How does a binder grip a surface where greasy side chains lie among charged ones? Covering leucine and valine pays, but stripping water from a nearby glutamate costs something unless it finds a new partner. That is the problem posed by this largely helical site on the transcriptional regulator MntR.

Here is the target: MDRLGQSLEDYLEAIYLISKERKVVRITEIADRLGVKKPSVVAAVKKLKDLGLVEQERYGYIELTDEGKVVAHEIYSRHLTLFRFFRDVLGVDARVANQDACMMEHYLSEETLTKLKRFVERLLEGGE

And here is our starting nanobody: EVQLVESGGGQVETGGSLRLSCQASGSISDLYFIAWFRQRPGKEREFVATILSANGRTTYGSSVKGRFTISRDNAKSTVYLQMNSLKPEDTAVYYCYALGPGGESWGQGTQVTVSS

The predicted pose of the binder on its target:
Amino acid sequence: MDRLGQSLEDYLEAIYLISKERKVVRITEIADRLGVKKPSVVAAVKKLKDLGLVEQERYGYIELTDEGKVVAHEIYSRHLTLFRFFRDVLGVDARVANQDACMMEHYLSEETLTKLKRFVERLLEGGE
Amino acid sequence: EVQLVESGGGQVETGGSLRLSCQASGSISDLYFIAWFRQRPGKEREFVATILSANGRTTYGSSVKGRFTISRDNAKSTVYLQMNSLKPEDTAVYYCYALGPGGESWGQGTQVTVSS
Repeated sequence: MDRLGQSLEDYLEAIYLISKERKVVRITEIADRLGVKKPSVVAAVKKLKDLGLVEQERYGYIELTDEGKVVAHEIYSRHLTLFRFFRDVLGVDARVANQDACMMEHYLSEETLTKLKRFVERLLEGGE
Repeated sequence: EVQLVESGGGQVETGGSLRLSCQASGSISDLYFIAWFRQRPGKEREFVATILSANGRTTYGSSVKGRFTISRDNAKSTVYLQMNSLKPEDTAVYYCYALGPGGESWGQGTQVTVSS
């Protein structure tokens, strides 16, 4: 798989988001959301399971472990901060803002992202 | 991408202890988590321990729980695996693994051999 393929981060984020919308997470839903084929999802889920970030139930449903929830939340929080900065502060179109957030969220240091989050909250929430 | 270099492997008798180190090329506080895996002779690579960067929570494989301790030193960009009460079954190549914003990284592995 090339570096530009779906990262484990993208899979964790997809599982996280689907789990907020539905009671169960299935391979097909992950494949549909990420625009990838089912075998790629199966391989990624196996990796995530080996890492202790997901479990797979008897019926093949996928669940985040407690550890997986922490990692997935951290990934999503980075995306959301960038998305809100691009869309709500800079006025970038939502589709473009989402694409740019996805592309950039992997490269920011924790320090930069933390300070950016505080800045965005201060501007959009009137004082924080 | 972060580069990972393991050290501290070697030979030790049953019941002994070793401490493995994993030095990262960049800040480990930016990674989502760092983990240790091992590959025993003739077996698939298996999970040993992990430490989450966000809250420092640790998790262990059932075969090592209570005997191994993962820890970190953010200032030195290093993660440690303290291995106590070692058994011949712990003989393996131990790999450091990290997942972060730049993707996943594996170290080269360090050999641990536990003699009877």

Numbering runs sequentially along each chain, without an antibody scheme. Every structure and every effect on binding you will hear about is computed, not measured. We compare each mutant with the baseline, the best design so far.

So here's the deal with L52Y plus G102R: this mutant is predicted to bind better. In CDR2, leucine rests against the target's E67 and V70. Tyrosine keeps E67, trades V70 for L53, and hydrogen-bonds to the backbone of target L51. In CDR3, position 102 only grazes target H106 either way. Elsewhere, binder D30 is no longer near the like-charged target E110, while binder T59 loses a hydrogen bond to E67. Tyrosine is a plausible contributor, but the credit belongs to the pair, and both go forward.

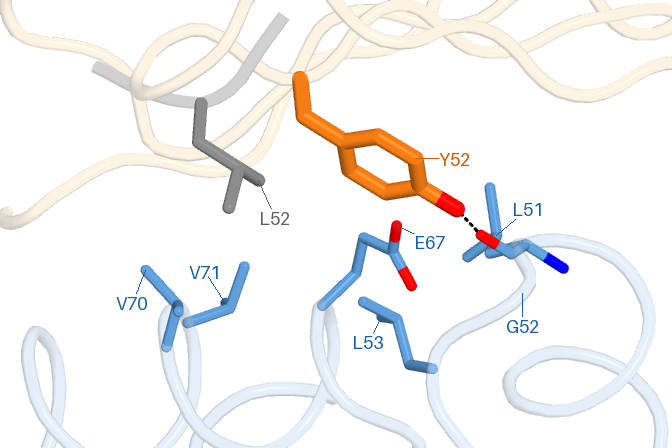
L52Y, old side chain gray and new orange, with target L51, L53, E67 and V70 in blue. Throughout, dashed lines are the polar contacts of just the one model drawn; some don't hold up in repeat predictions, and the text doesn't count them.

According to the prediction, Y32E with Y52H makes the binder far worse at holding the target. No reliable pose emerges. The baseline's Y32, in CDR1, lies across target E9, V71, E74 and I75, so glutamate would bring negative charge between acids. Histidine may also fall short of the backbone that Y52 reaches.

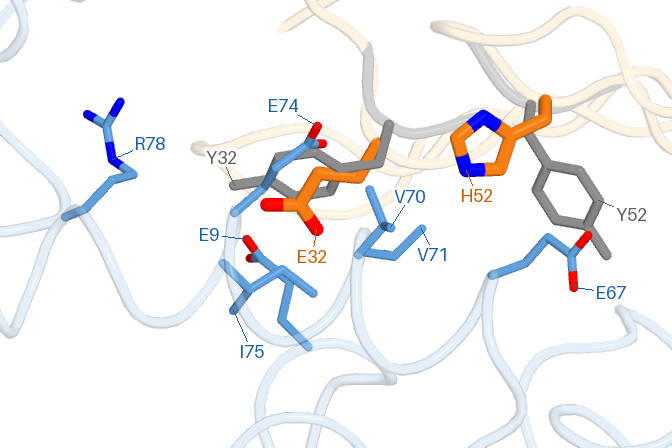
Y32E and Y52H laid onto the earlier pose, with target E9, E67, V71 and E74.

Were the binder to take on Y97E, the expected result would be a loss of binding. This CDR3 tyrosine leans on target K47, and glutamate forms a salt bridge there instead, while binder Y32 loses touch with target E9. An exposed ion pair competes with water, and apparently does not make up for the ring.

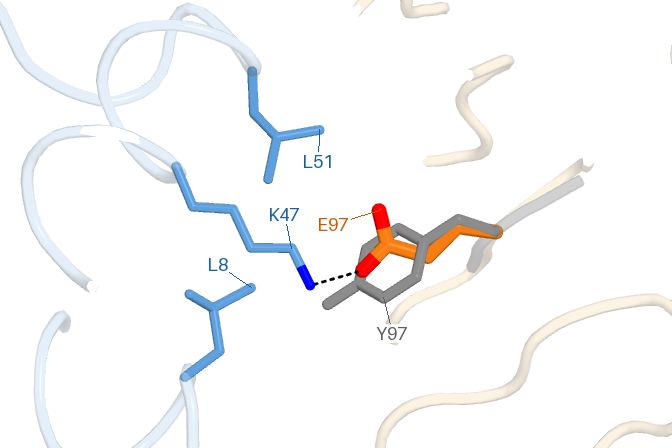
Y97E with target L8, K47 and L51.

Following Y32S, the binder is predicted to bind more weakly. Serine hydrogen-bonds to target E9 and still touches I75, but gives up V71 and E74, and binder P101 comes away from target R78. Covering this patch seems to matter more than the added hydrogen bond.

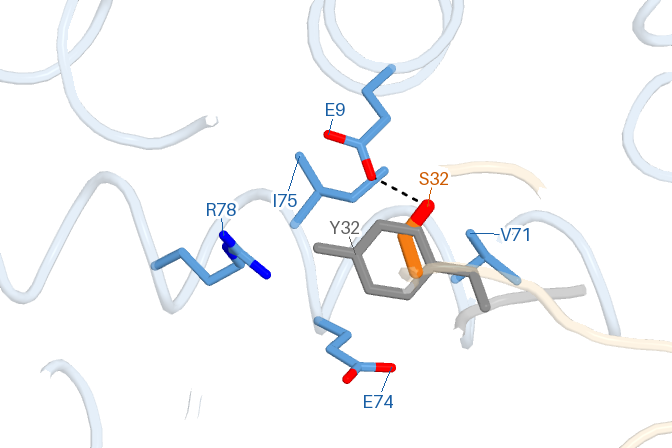
Y32S with target E9, V71, E74, I75 and R78.

With L31I and E104D in place, computed binding is far weaker than for the baseline. The mutant has no dependable pose. Binder L31, in CDR1, has no steady target contact, while E104, in CDR3, forms a salt bridge with target K47. Aspartate may be too short for that, or the branched isoleucine may disturb its loop.

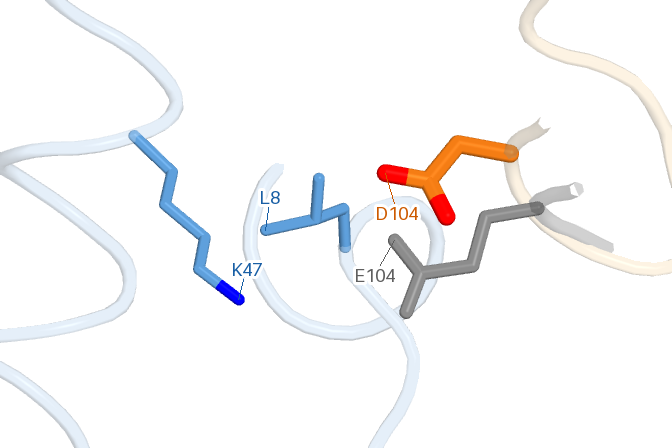
E104D with target L8 and K47.

Here's the deal with Y52S plus Y97W: predicted binding is much worse. We get no trustworthy pose. Serine removes the ring that reaches the target's L51 backbone, and tryptophan adds bulk beside target K47. Either could be responsible.

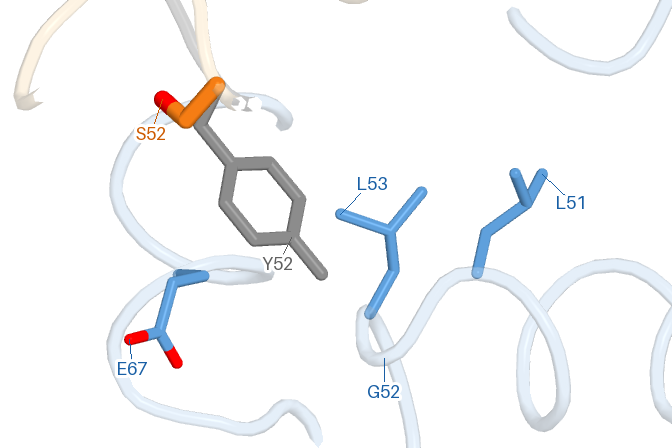
Y52S laid onto the earlier pose, with target L51, G52, L53 and E67.

According to the prediction, Y32W with I34V makes the binder better at holding the target. Tryptophan covers the same target residues as tyrosine, E9, V71, E74 and I75, and adds a hydrogen bond to E74. Position 34, also in CDR1, makes no steady contact before or after. Binder N55 gains a hydrogen bond to target E67, and binder E104 leaves K47 for the target's L4 and G5 backbone. The broader ring probably suits this patch, though valine could help indirectly. Both join the baseline.

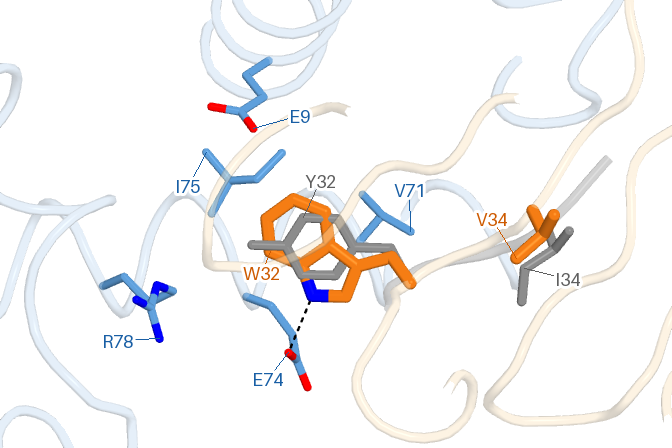
Y32W and I34V with target E9, V71, E74 and I75.

Were the binder to take on F33L, we would expect an improvement in binding. Either side chain at this CDR1 position sits against target L51 and L53, so the differences lie elsewhere. Binder Y97 now meets L51, and binder E104 touches target L8 and recovers its salt bridge with K47. The new hydrogen bonds from binder W32 and N55 disappear, as does framework F47's contact with L51. Perhaps the smaller leucine lets its neighbours settle better. We keep it.

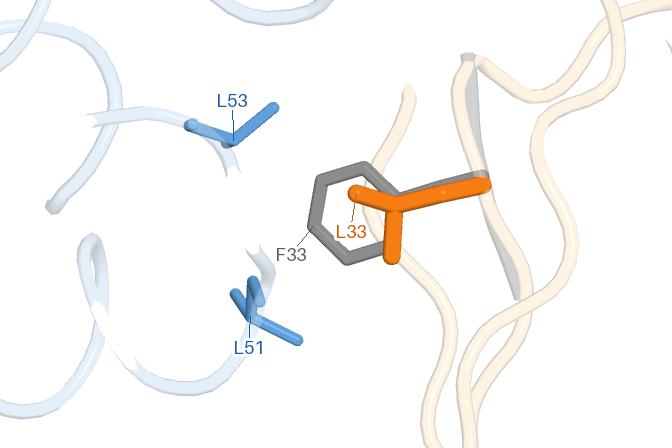
F33L with target L51 and L53.

Following L99Q and G100P in CDR3, modelled binding is far weaker. Leucine rests on target L8 and E9, whereas glutamine keeps only L8, and proline loses glycine's faint touch on E9. The whole pose shifts: binder W32 picks up target L8, L12 and L53, but binder L33 leaves L53, and Y52 loses both its backbone hydrogen bond and E67. A more polar, stiffer loop may no longer fit.

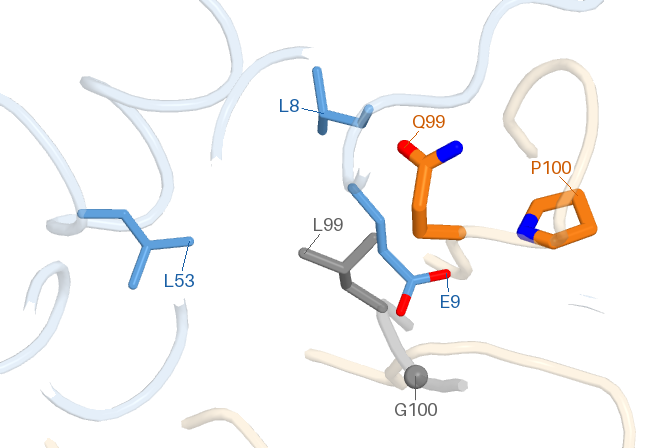
L99Q and G100P with target L8, E9 and L53.

With P101G in place, predicted binding is about the same as for the baseline. This CDR3 proline packs against target R78, while glycine offers R78 a backbone hydrogen bond. The exchange looks roughly even, and proline stays.

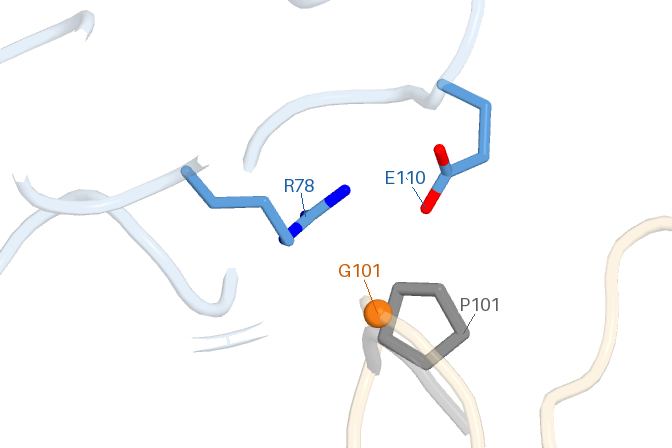
P101G with target R78 and E110.

The deal with E104Y is that it is predicted to bind far worse. No convincing pose is found. Glutamate lies against target L8 and pairs with K47, and tyrosine is both uncharged and bulkier. Taken with the earlier aspartate mutant, this suggests that charge and reach may both count here.

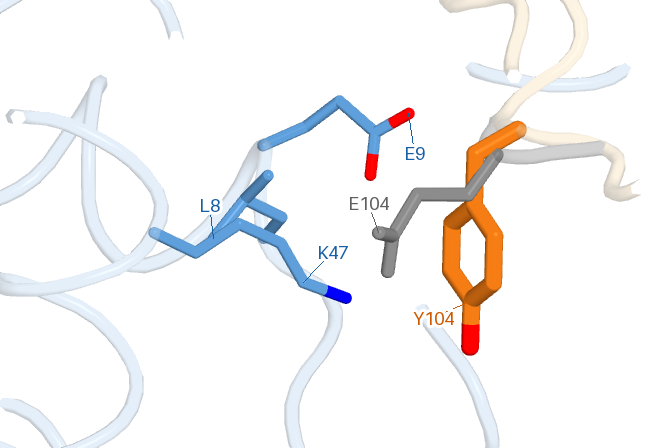
E104Y laid onto the earlier pose, with target L8, E9 and K47.

According to the prediction, T50D with R57W, both in CDR2, leaves the binder far worse at holding the target. The pose is unresolved. Binder T50 only brushes the target's D50 and L51, so aspartate would put one acid near another. Tryptophan, meanwhile, cannot supply the salt bridge from binder R57 to target E67. We cannot separate the two effects.

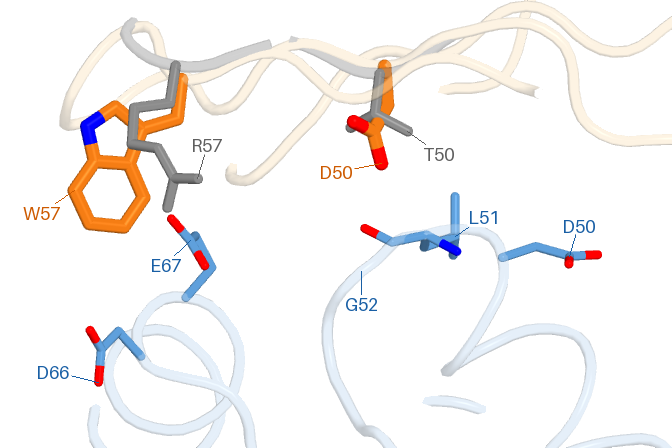
R57W and T50D laid onto the earlier pose, with target D50, L51, D66 and E67.

Were the binder to take on W32L and Y52S, the computed result would be a large loss of binding. It no longer docks with any confidence. Two rings go at once, one spanning the target's V71 and I75, the other reaching its L51 backbone and E67. The smaller replacements presumably leave too much uncovered.

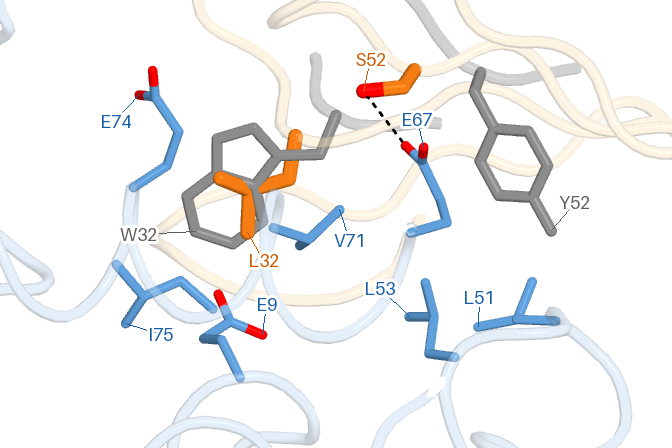
W32L and Y52S with target E9, L51, E67, V71, E74 and I75.

Following T50Y and N55S in CDR2, the binder is expected to bind far more weakly. Yet tyrosine turns a glancing contact into packing on target L51, and serine hydrogen-bonds to target E67, which asparagine hardly reaches. Binder Y52 also gains target L53, while binder F47 loses target D50. These contacts do not explain so large a drop.

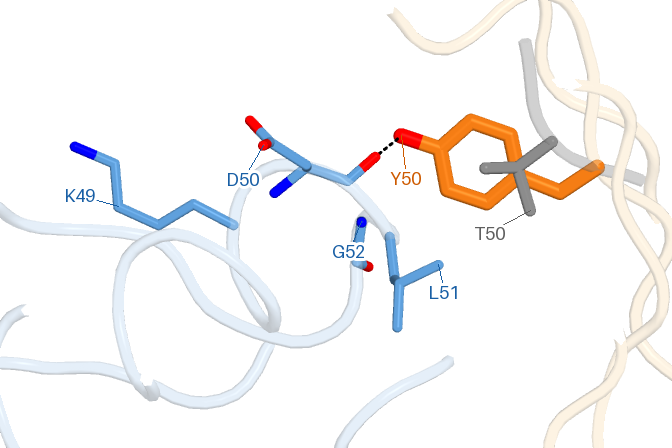
T50Y with target K49, D50, L51 and G52.

With Y52A and G103S in place, modelled binding is far weaker than for the baseline. Alanine still touches target E67 but cannot hydrogen-bond to the L51 backbone. In CDR3, serine loses the backbone hydrogen bond from glycine to target E9. Binder L99 and E104 let go of E9 and L8, respectively. New hydrogen bonds from binder R102 to target E9 and E105, and binder T50's packing on L51, apparently do not compensate.

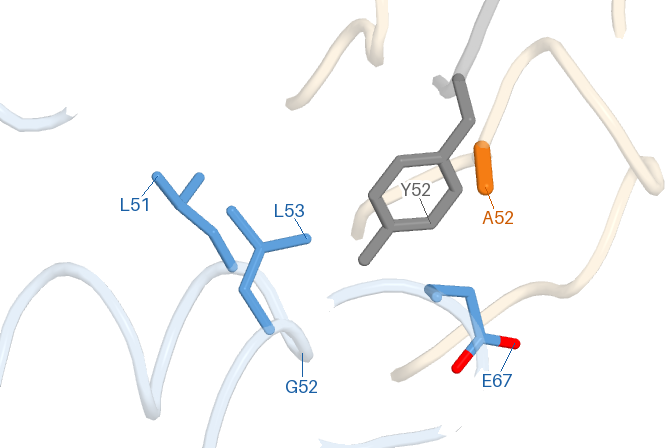
Y52A with target L51, G52, L53 and E67.

The best design overall therefore carries Y32W, F33L, I34V, L52Y and G102R. It is predicted to bind far better than the start, with moderate confidence in its interface.

Its sequence is: EVQLVESGGGQVETGGSLRLSCQASGSISDLWLVAWFRQRPGKEREFVATIYSANGRTTYGSSVKGRFTISRDNAKSTVYLQMNSLKPEDTAVYYCYALGPRGESWGQGTQVTVSS

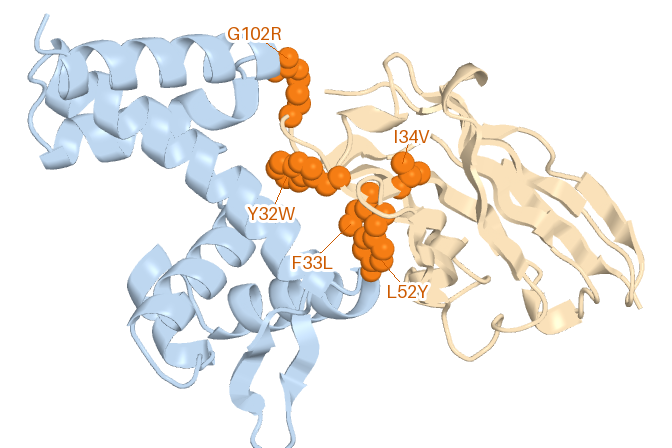
The final complex, target pale blue and binder pale orange, with changed side chains as orange spheres.

So what does this target want? The predictions favor a large aromatic at binder position 32, over target V71 and I75, and leucine rather than phenylalanine at 33, against target L51 and L53. They favor tyrosine at 52, reaching the target's L51 backbone, although that position never changes alone. Binder Y97 and framework F37 also cover L51.

Around that core, the favored design pairs binder E104 with target K47, and binder R57 with target E67. Its CDR3 sets L99 against target L8 and E9, with G103 hydrogen-bonding to E9 and R102 to the Y107 backbone. Position 101 accepts proline or glycine.

The predictions argue against shrinking the ring at 32, trading Y97 for an acid, or putting tyrosine at 104. More tentatively, since the evidence comes from paired replacements, avoid small residues at 52, acids facing the target's acids, and changes at binder positions 50, 99, 100 and 103. Above all, a new hydrogen bond or salt bridge does not by itself mean better predicted binding, especially when it costs a well-placed ring.